The target is the ferredoxin subunit of a bifunctional 3-phenylpropionate/cinnamic acid dioxygenase from Micromonospora sp. KC606, or possibly one domain of it. The site lies mostly on strands near its N-terminus, and the binder is a helical minibinder of 93 residues.

Target sequence: MIRVCPVSALSPGESLRVDAEPPIAVFHTEDGEILAIDDTCTHQDASLADGWLEGCEVECPLHGSRFNLRTGRVDAPPAKKPVRTHDVVIEDDHIYVELSDEEPNLPPGVTLGSRS

Starting binder: SLLEMLQRRRRRKAPEVYHILEKHGPGDPEVEAVLKKIMAFIKNKEPKEKDLEKLIADVKKVAKKMGKEDVLKRVERILEEIKKVLAEIQAAQ

Modelled complex:
């Protein structure tokens, strides 16, 4: 699991980019859910943690693709492929993320970390 | 509103600094002390430029001590963004 931050560091309506490969975005929704998806938009190389959180969706800041935070599915174009979702565990007032073992959907021109 | 949007951007970036320092400096008392200062900054509803300058100095010191150039560069970039956002908030008031 990846240790992220205290729950109190991430207020409702806020998001956080997690240092991972590929990077992960964690969101605290206004209705109290803490949800994790891949940070890299599947359309183009952009950070979803920098995007616009509204309800249980995030809008990519580059071209406005929208992703559902619970399912990872695309709710609005131009993205076509979903992002992965990851399990969130709250323990001792700290947020942890258990990474999915699925392959990420990366946009054109983006590869995992080092090419190896 | 503009002010509300800027405050969200400020808060969003400070937790990222917390995460990076906690990941790369686990168990270091100097890092733990700075993590507490970051939490106080996150909770401060009306941070001043002086408070941010103190925090930046403390964060840079522990990040340099870690000896990881890529970590230091990422932290410095985030701190610069926080400075820009705070200046925009003050200008909007």
């Amino acid at each position: 699991m990846i240790r992220v931050c205290p729950v109190s560091a991430l207020s409702p309506g806020e998001s956080l980019r997690v240092d991972a490969e590929p990077p992960i975005a964690v969101f605290h929704t206004e209705d109290g859910e803490i949800l994790a998806i891949d940070d890299t938009c599947t359309h183009q190389d952009a950070s979803l943690a920098d995007g616009w959180l509204e309800g249980c969706e995030v809008e990519c800041p580059l071209h406005g693709s929208r992703f559902n935070l619970r399912t990872g599915r695309v709710d609005a174009p131009p993205a076509k492929k979903p992002v992965r979702t990851h399990d969130v565990v709250i323990e001792d007032d700290h947020i942890y993320v258990e990474l999915s073992d699925e392959e990420p959907n990366l946009p054109p021109g983006v590869t995992l970390g080092s090419r190896s | 509103s503009l002010l509300e949007m800027l405050q969200r951007r400020r808060r969003r970036k400070a937790p990222e600094v917390y995460h990076i320092l906690e990941k790369h400096g686990p168990g270091d008392p100097e890092v733990e002390a700075v993590l507490k200062k970051i939490m106080a900054f996150i909770k401060n509803k009306e941070p001043k430029e002086k408070d941010l300058e103190k925090l930046i100095a403390d964060v840079k010191k522990v990040a340099k001590k870690m000896g990881k150039e890529d970590v230091l560069k990422r932290v410095e970039r985030i701190l610069e963004e926080i400075k820009k956002v705070l200046a925009e908030i003050q200008a909007a008031q």

On the target, the site includes strand residues R3 to P6, E14 to V18 and H94, loop residues S11 and D19, and helical residues A9 and D50. Below, residues belong to the binder unless marked as the target's. Every structure and every verdict on binding comes from computation, not measurement.

## Trial 1

What do R12Q in helix 1 and R74K in helix 4 do to the starting design?

Result: Predicted affinity rises, and this becomes the best design so far. R12 rests against target S15 and D50, whereas the shorter, neutral Q12 hydrogen bonds to target S15. K74 preserves the salt bridge to target D19 and also packs against it. Either mutation could be responsible.

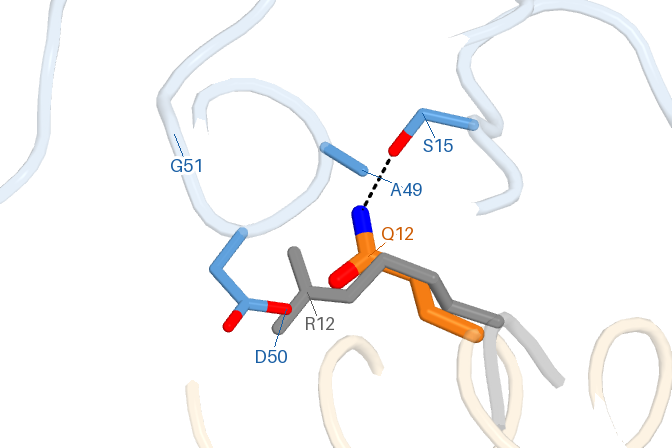
R12Q near target S15, A49 and D50, with the old side chain gray, the new one orange and target residues blue. In every panel, a dashed line is a polar contact in that particular model; only those that persist from model to model count as bonds in the text.

## Trial 2

How does the design respond to E22Q, I42K and L86H?

Result: It is expected to be a stronger binder, and all three mutations are carried forward. In helix 1, Q22 gives up the salt bridge to target R3 but retains the packing there and the hydrogen bond to target H94. In helix 2, I42 packs against target A9, while K42 reaches target S11 with a hydrogen bond and target E14 with a salt bridge. That charge pairing may explain the gain, though it is not isolated. Position 86 makes no lasting contact either way.

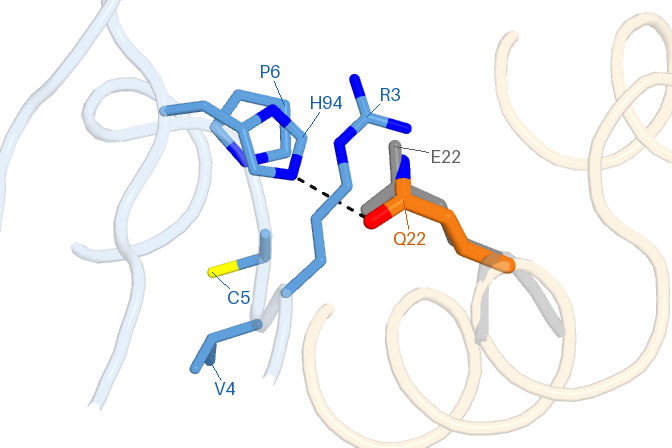
E22Q beside target R3, V4 and H94.

## Trial 3

What follows from E16M in helix 1 together with K74L?

Result: Predicted affinity falls sharply. M16 still lies against target R17 but cannot form the salt bridge that E16 makes. L74 only grazes target D19, the salt-bridge partner of K74. Both charged target residues lose an opposite charge, a likely cost.

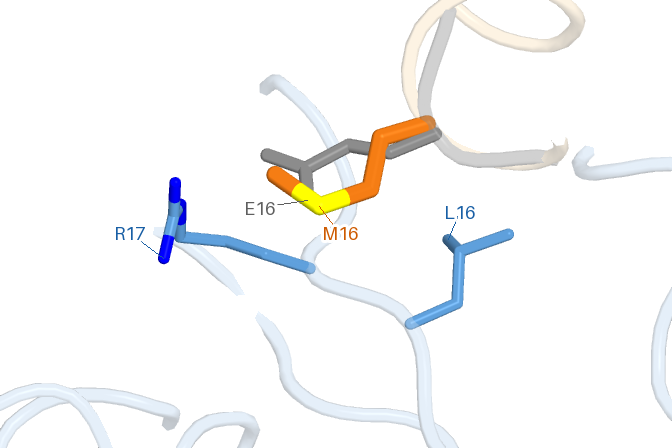
E16M with target L16 and R17.

## Trial 4

How do R8H and Q12V, both in helix 1, compare with the best design so far?

Result: The variant is expected to be a weaker binder. Position 8 only brushes the target with either side chain. Q12 hydrogen bonds to target S15 and to the backbone of target S15 and A49, while V12 merely packs on target S15. Losing the amide is the likelier cause.

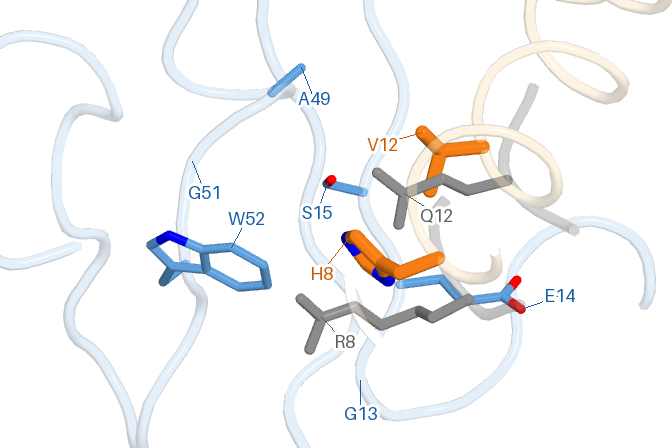
Q12V and R8H near target E14, S15 and A49.

## Trial 5

What is the effect of R11Q in helix 1 with K42R?

Result: The pair is predicted to be highly damaging. R11 forms a salt bridge with target E14, but Q11 has no stable contact, and neighboring Q12 loses hold of target S15. R42 keeps the lysine's interactions and adds contact with target A9, so suspicion falls mainly on R11Q.

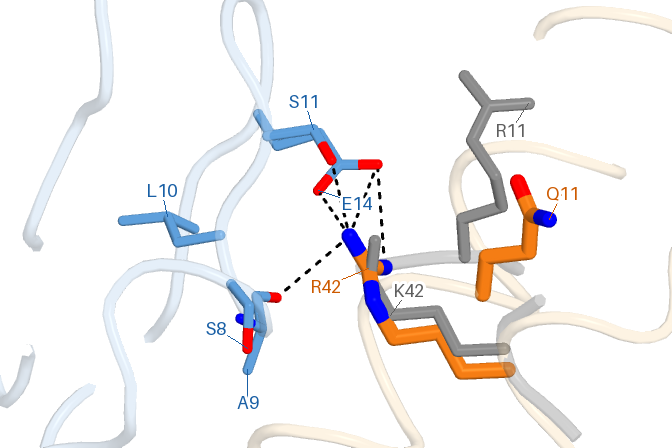
K42R and R11Q near target A9, S11 and E14.

## Trial 6

What happens with E4P, A40K and K42I?

Result: These are expected to reduce affinity greatly. I42 returns to packing on target A9, giving up the bonds to target S11 and E14. Positions 4 and 40 have no lasting target contact before or after. The outcome fits a preference for positive charge at 42, although a proline could also disturb helix 1.

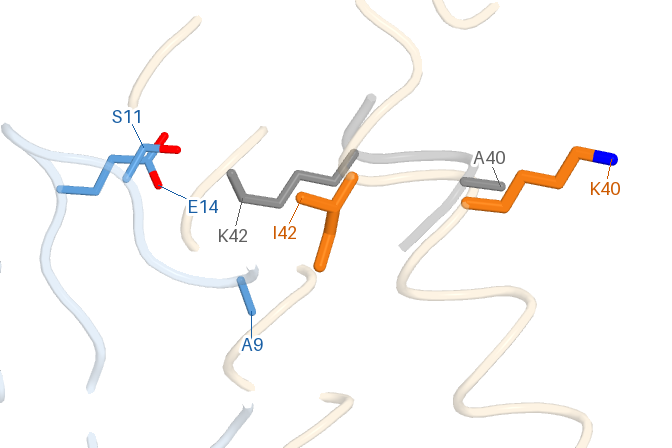
K42I and A40K with target A9, S11 and E14.

## Trial 7

How does the combination of P15K, K42R and K74D fare?

Result: It is expected to be a much weaker binder. No reliable complex is predicted, so only the old contacts offer clues. P15, in helix 1, sits against nonpolar target A9 and L16, probably an awkward place for lysine. K42R preserves charge, but K74D puts an acid where lysine paired with target D19.

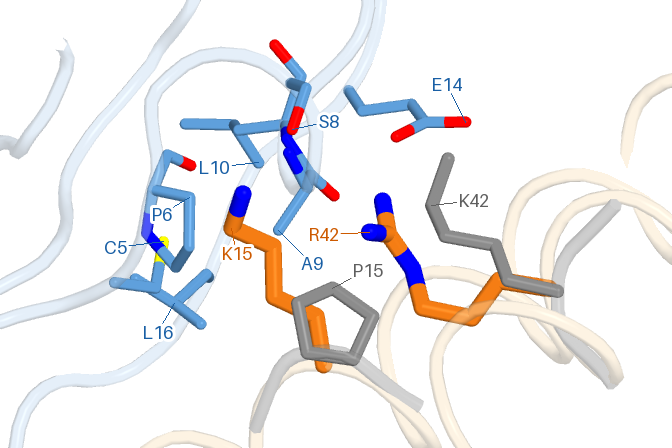
P15K and K42R near target A9, E14 and L16, with the variant laid onto the earlier design's pose.

## Trial 8

What comes of K13E in helix 1 and M39W in helix 2?

Result: Predicted affinity drops steeply, and the binder's placement becomes uncertain. K13 forms a salt bridge with target D50, which glutamate would tend to repel, even though it removes a like charge near target R17. Tryptophan may also be too bulky where M39 meets target A9.

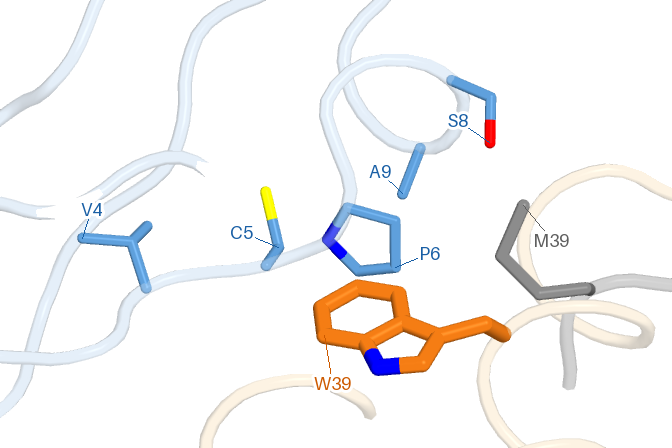
M39W near target P6, S8 and A9.

## Trial 9

What does K74E do alone?

Result: This mutation is predicted to be severely damaging. E74 finds a salt bridge with target R17 but abandons the salt bridge and packing with target D19. Salt bridges are evidently not interchangeable: this position appears to need a positive partner for target D19.

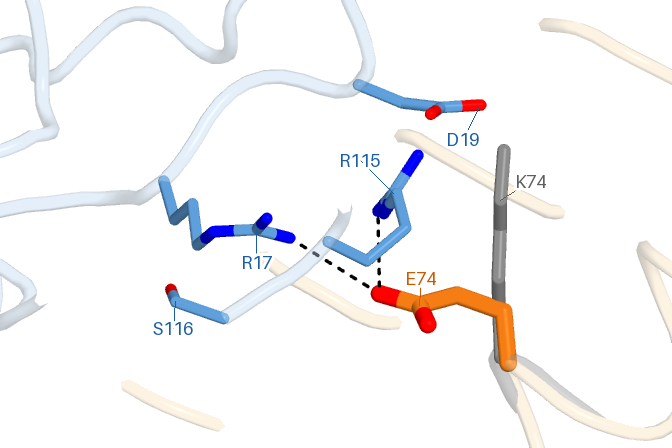
K74E with target R17 and D19.

## Trial 10

How do K13D and H19D in helix 1 affect the design?

Result: A far weaker binder is expected, with no dependable model of the complex. H19 normally hydrogen bonds to the backbone of target R3, V4 and D19 and packs on target V4, V18 and D19. Aspartate probably cannot replace that ring, and the new acids could be repelled by target D50 and D19.

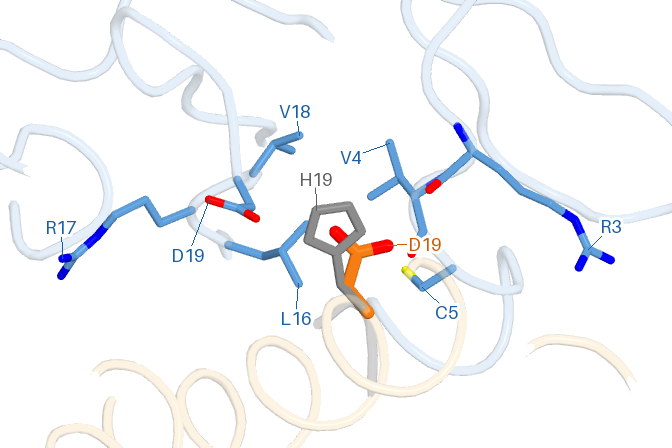
H19D near target V4, V18 and D19, with the variant laid onto the earlier design's pose.

## Trial 11

Where do K13R, P15V and H19Q leave the design?

Result: Predicted affinity falls. R13 maintains the salt bridge to target D50 but now presses against the like-charged target R17. V15 adds target C5 to the proline's contacts. Q19 still packs on target V4 and V18 but loses the hydrogen bonds to the backbone of target R3 and V4, a plausible source of the decline.

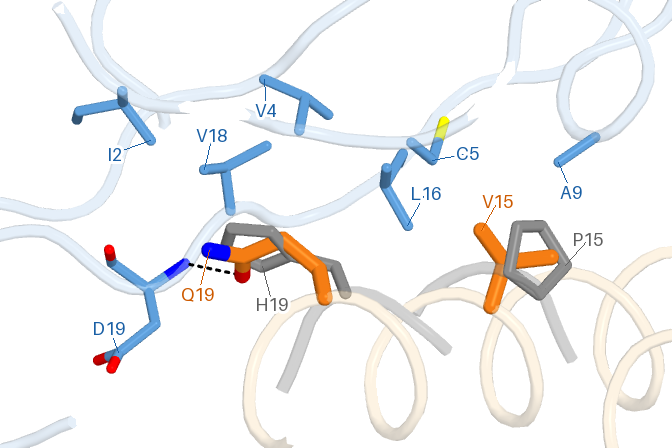
H19Q and P15V among target V4, C5, L16 and V18.

## Trial 12

What happens when Q12K accompanies E16Q?

Result: Together they are expected to reduce affinity substantially. K12 packs on target E14 without the glutamine's hydrogen bonds. Q16 trades a salt bridge with target R17 for a hydrogen bond to its backbone. R11 and K13 lose their salt bridges too, suggesting that this whole stretch sits less well.

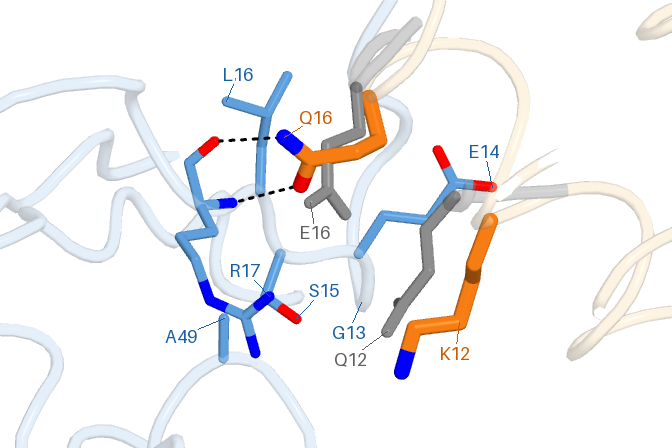
Q12K and E16Q along target E14, S15 and R17.

## Trial 13

What is the outcome of K13W with H19W?

Result: The pair is predicted to be very damaging, and no trustworthy binding arrangement emerges. W13 cannot supply the charge that pairs with target D50. W19 is probably too large to reproduce the histidine's fit against the target backbone.

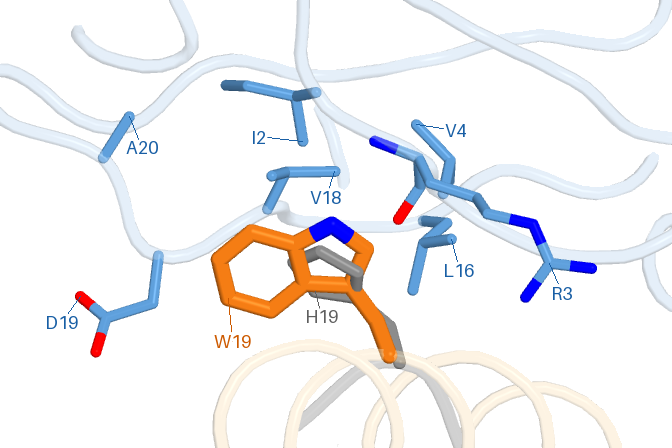
H19W near target V4, V18 and D19.

## Trial 14

How does the design take R8I and E16A?

Result: Predicted affinity falls a long way, leaving the docking unresolved. R8 hardly meets the target, whereas E16 packs and pairs with target R17, beyond an alanine's reach. E16A is thus the stronger suspect.

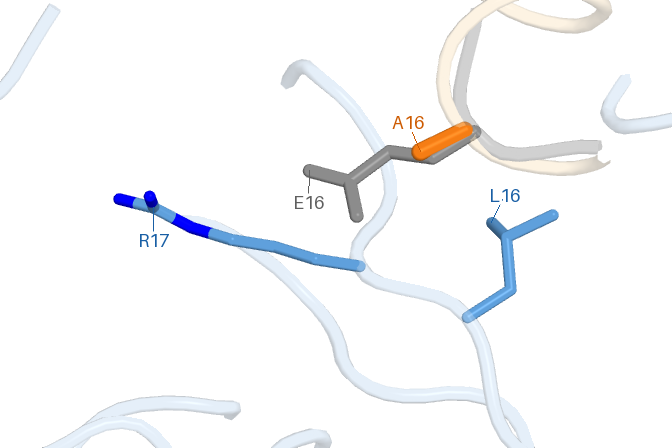
E16A beside target L16 and R17.

## Trial 15

What does P15V do alone?

Result: It is predicted to be advantageous and joins the best design so far. Valine keeps the proline's contacts with target A9 and L16 and adds target C5, apparently filling this nonpolar patch better. It also restores a backbone NH to the helix. Elsewhere, R9 gains a salt bridge with target D50, and E16 now packs on target L16. The decline in trial 11 therefore probably comes from K13R, H19Q or both.

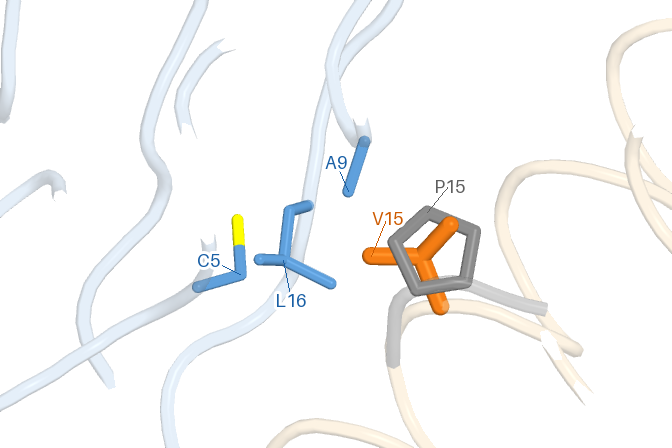
P15V against target C5, A9 and L16.

## Trial 16

What is the effect of R8L with K74R?

Result: The pair is predicted to be tolerated, with no clear gain, and is not kept. L8 packs on target E14 just as R8 now does. R74 preserves the salt bridge to target D19 despite approaching positive target R17, suggesting that either basic side chain can serve.

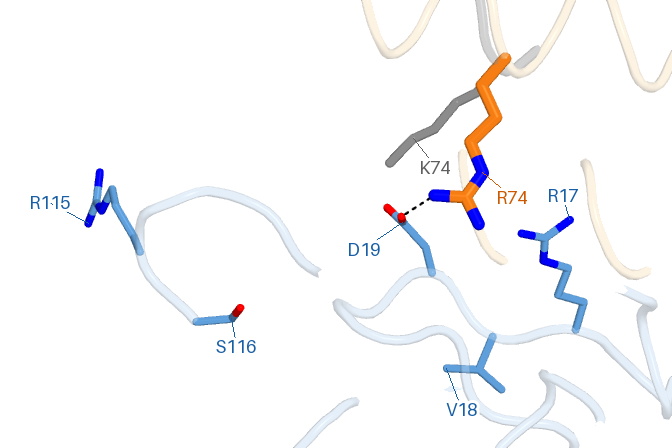
K74R near target R17 and D19.

## Trial 17

How do R8L, E16M and K23R, all in helix 1, fare together?

Result: The variant is expected to be a far weaker binder, and its position on the target cannot be modelled with confidence. R8L is tolerated in trial 16, which points toward the other mutations. E16M removes an acid lying against target L16, while K23R may upset the lysine's close salt bridge and backbone hydrogen bond with target D19.

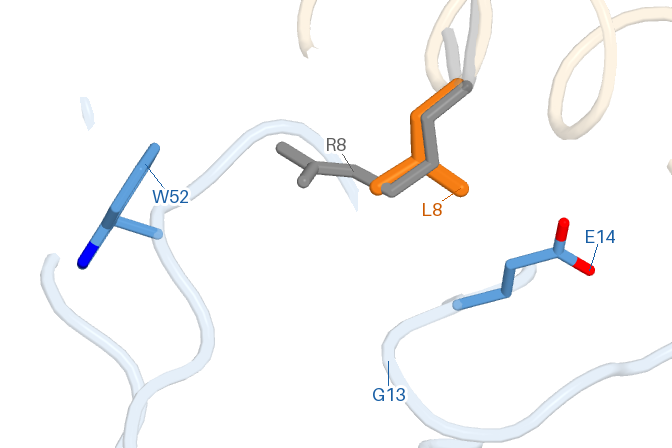
R8L near target E14 and W52, with the variant laid onto the earlier design's pose.

## Trial 18

What does R9N in helix 1 do?

Result: Predicted affinity is essentially unchanged, and R9 stays. The arginine makes a salt bridge and a backbone hydrogen bond with target D50, which N9 scarcely reaches. These bonds seem dispensable, perhaps because K13 also pairs with that aspartate.

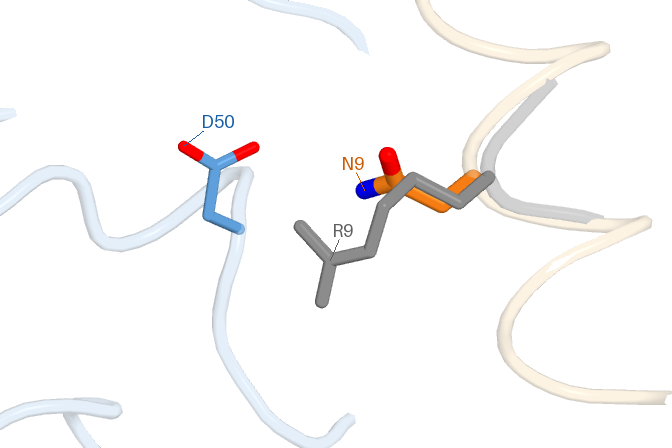
R9N beside target D50.

## Trial 19

What follows from Q22N with K74R?

Result: Both are predicted to be tolerated, but neither is adopted. N22 loses the hydrogen bond to target H94, keeps the one to the target V4 backbone, and hydrogen bonds to target R3 instead of packing on it. R74 engages target D19 as lysine does. Either amide appears workable at 22.

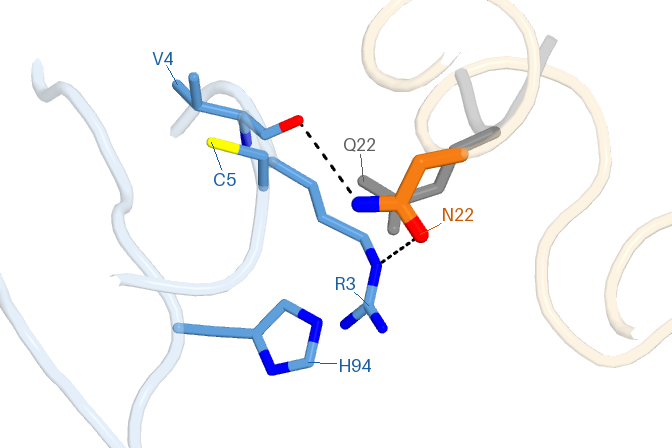
Q22N near target R3, V4 and H94.

## What the target wants

The best design overall comes from trial 15 and carries R12Q, P15V, E22Q, I42K, R74K and L86H. It is expected to be a much stronger binder than the start, and its interface is modelled with confidence.

Final binder: SLLEMLQRRRRQKAVEVYHILQKHGPGDPEVEAVLKKIMAFKKNKEPKEKDLEKLIADVKKVAKKMGKEDVLKKVERILEEIKKVHAEIQAAQ

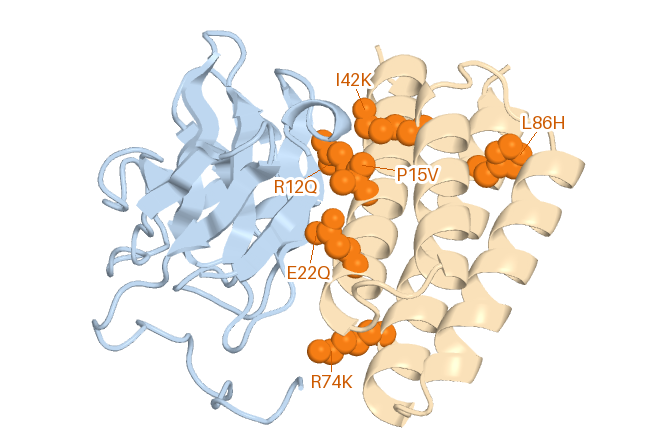
The final complex, with the target pale blue, the binder pale orange and side chains that differ from the start as orange spheres.

The predictions favor an interface carried by helix 1. Valine at 15 suits the nonpolar patch of target C5, A9 and L16, while H19 and amides at 12 and 22 hydrogen bond to the target's strands. Around these, the models favor positive side chains facing target acids: 11 and 42 at target E14, 13 at target D50, and 23 and 74 at target D19. Positions 8 and 9 appear more forgiving.

The clearest thing to avoid is an acid at 74. Replacing Q12, K13, E16 or H19 also accompanies lower predicted affinity every time, though always alongside other mutations. The predictions therefore favor keeping them, including E16, whose contacts in the final model do little to explain its apparent importance.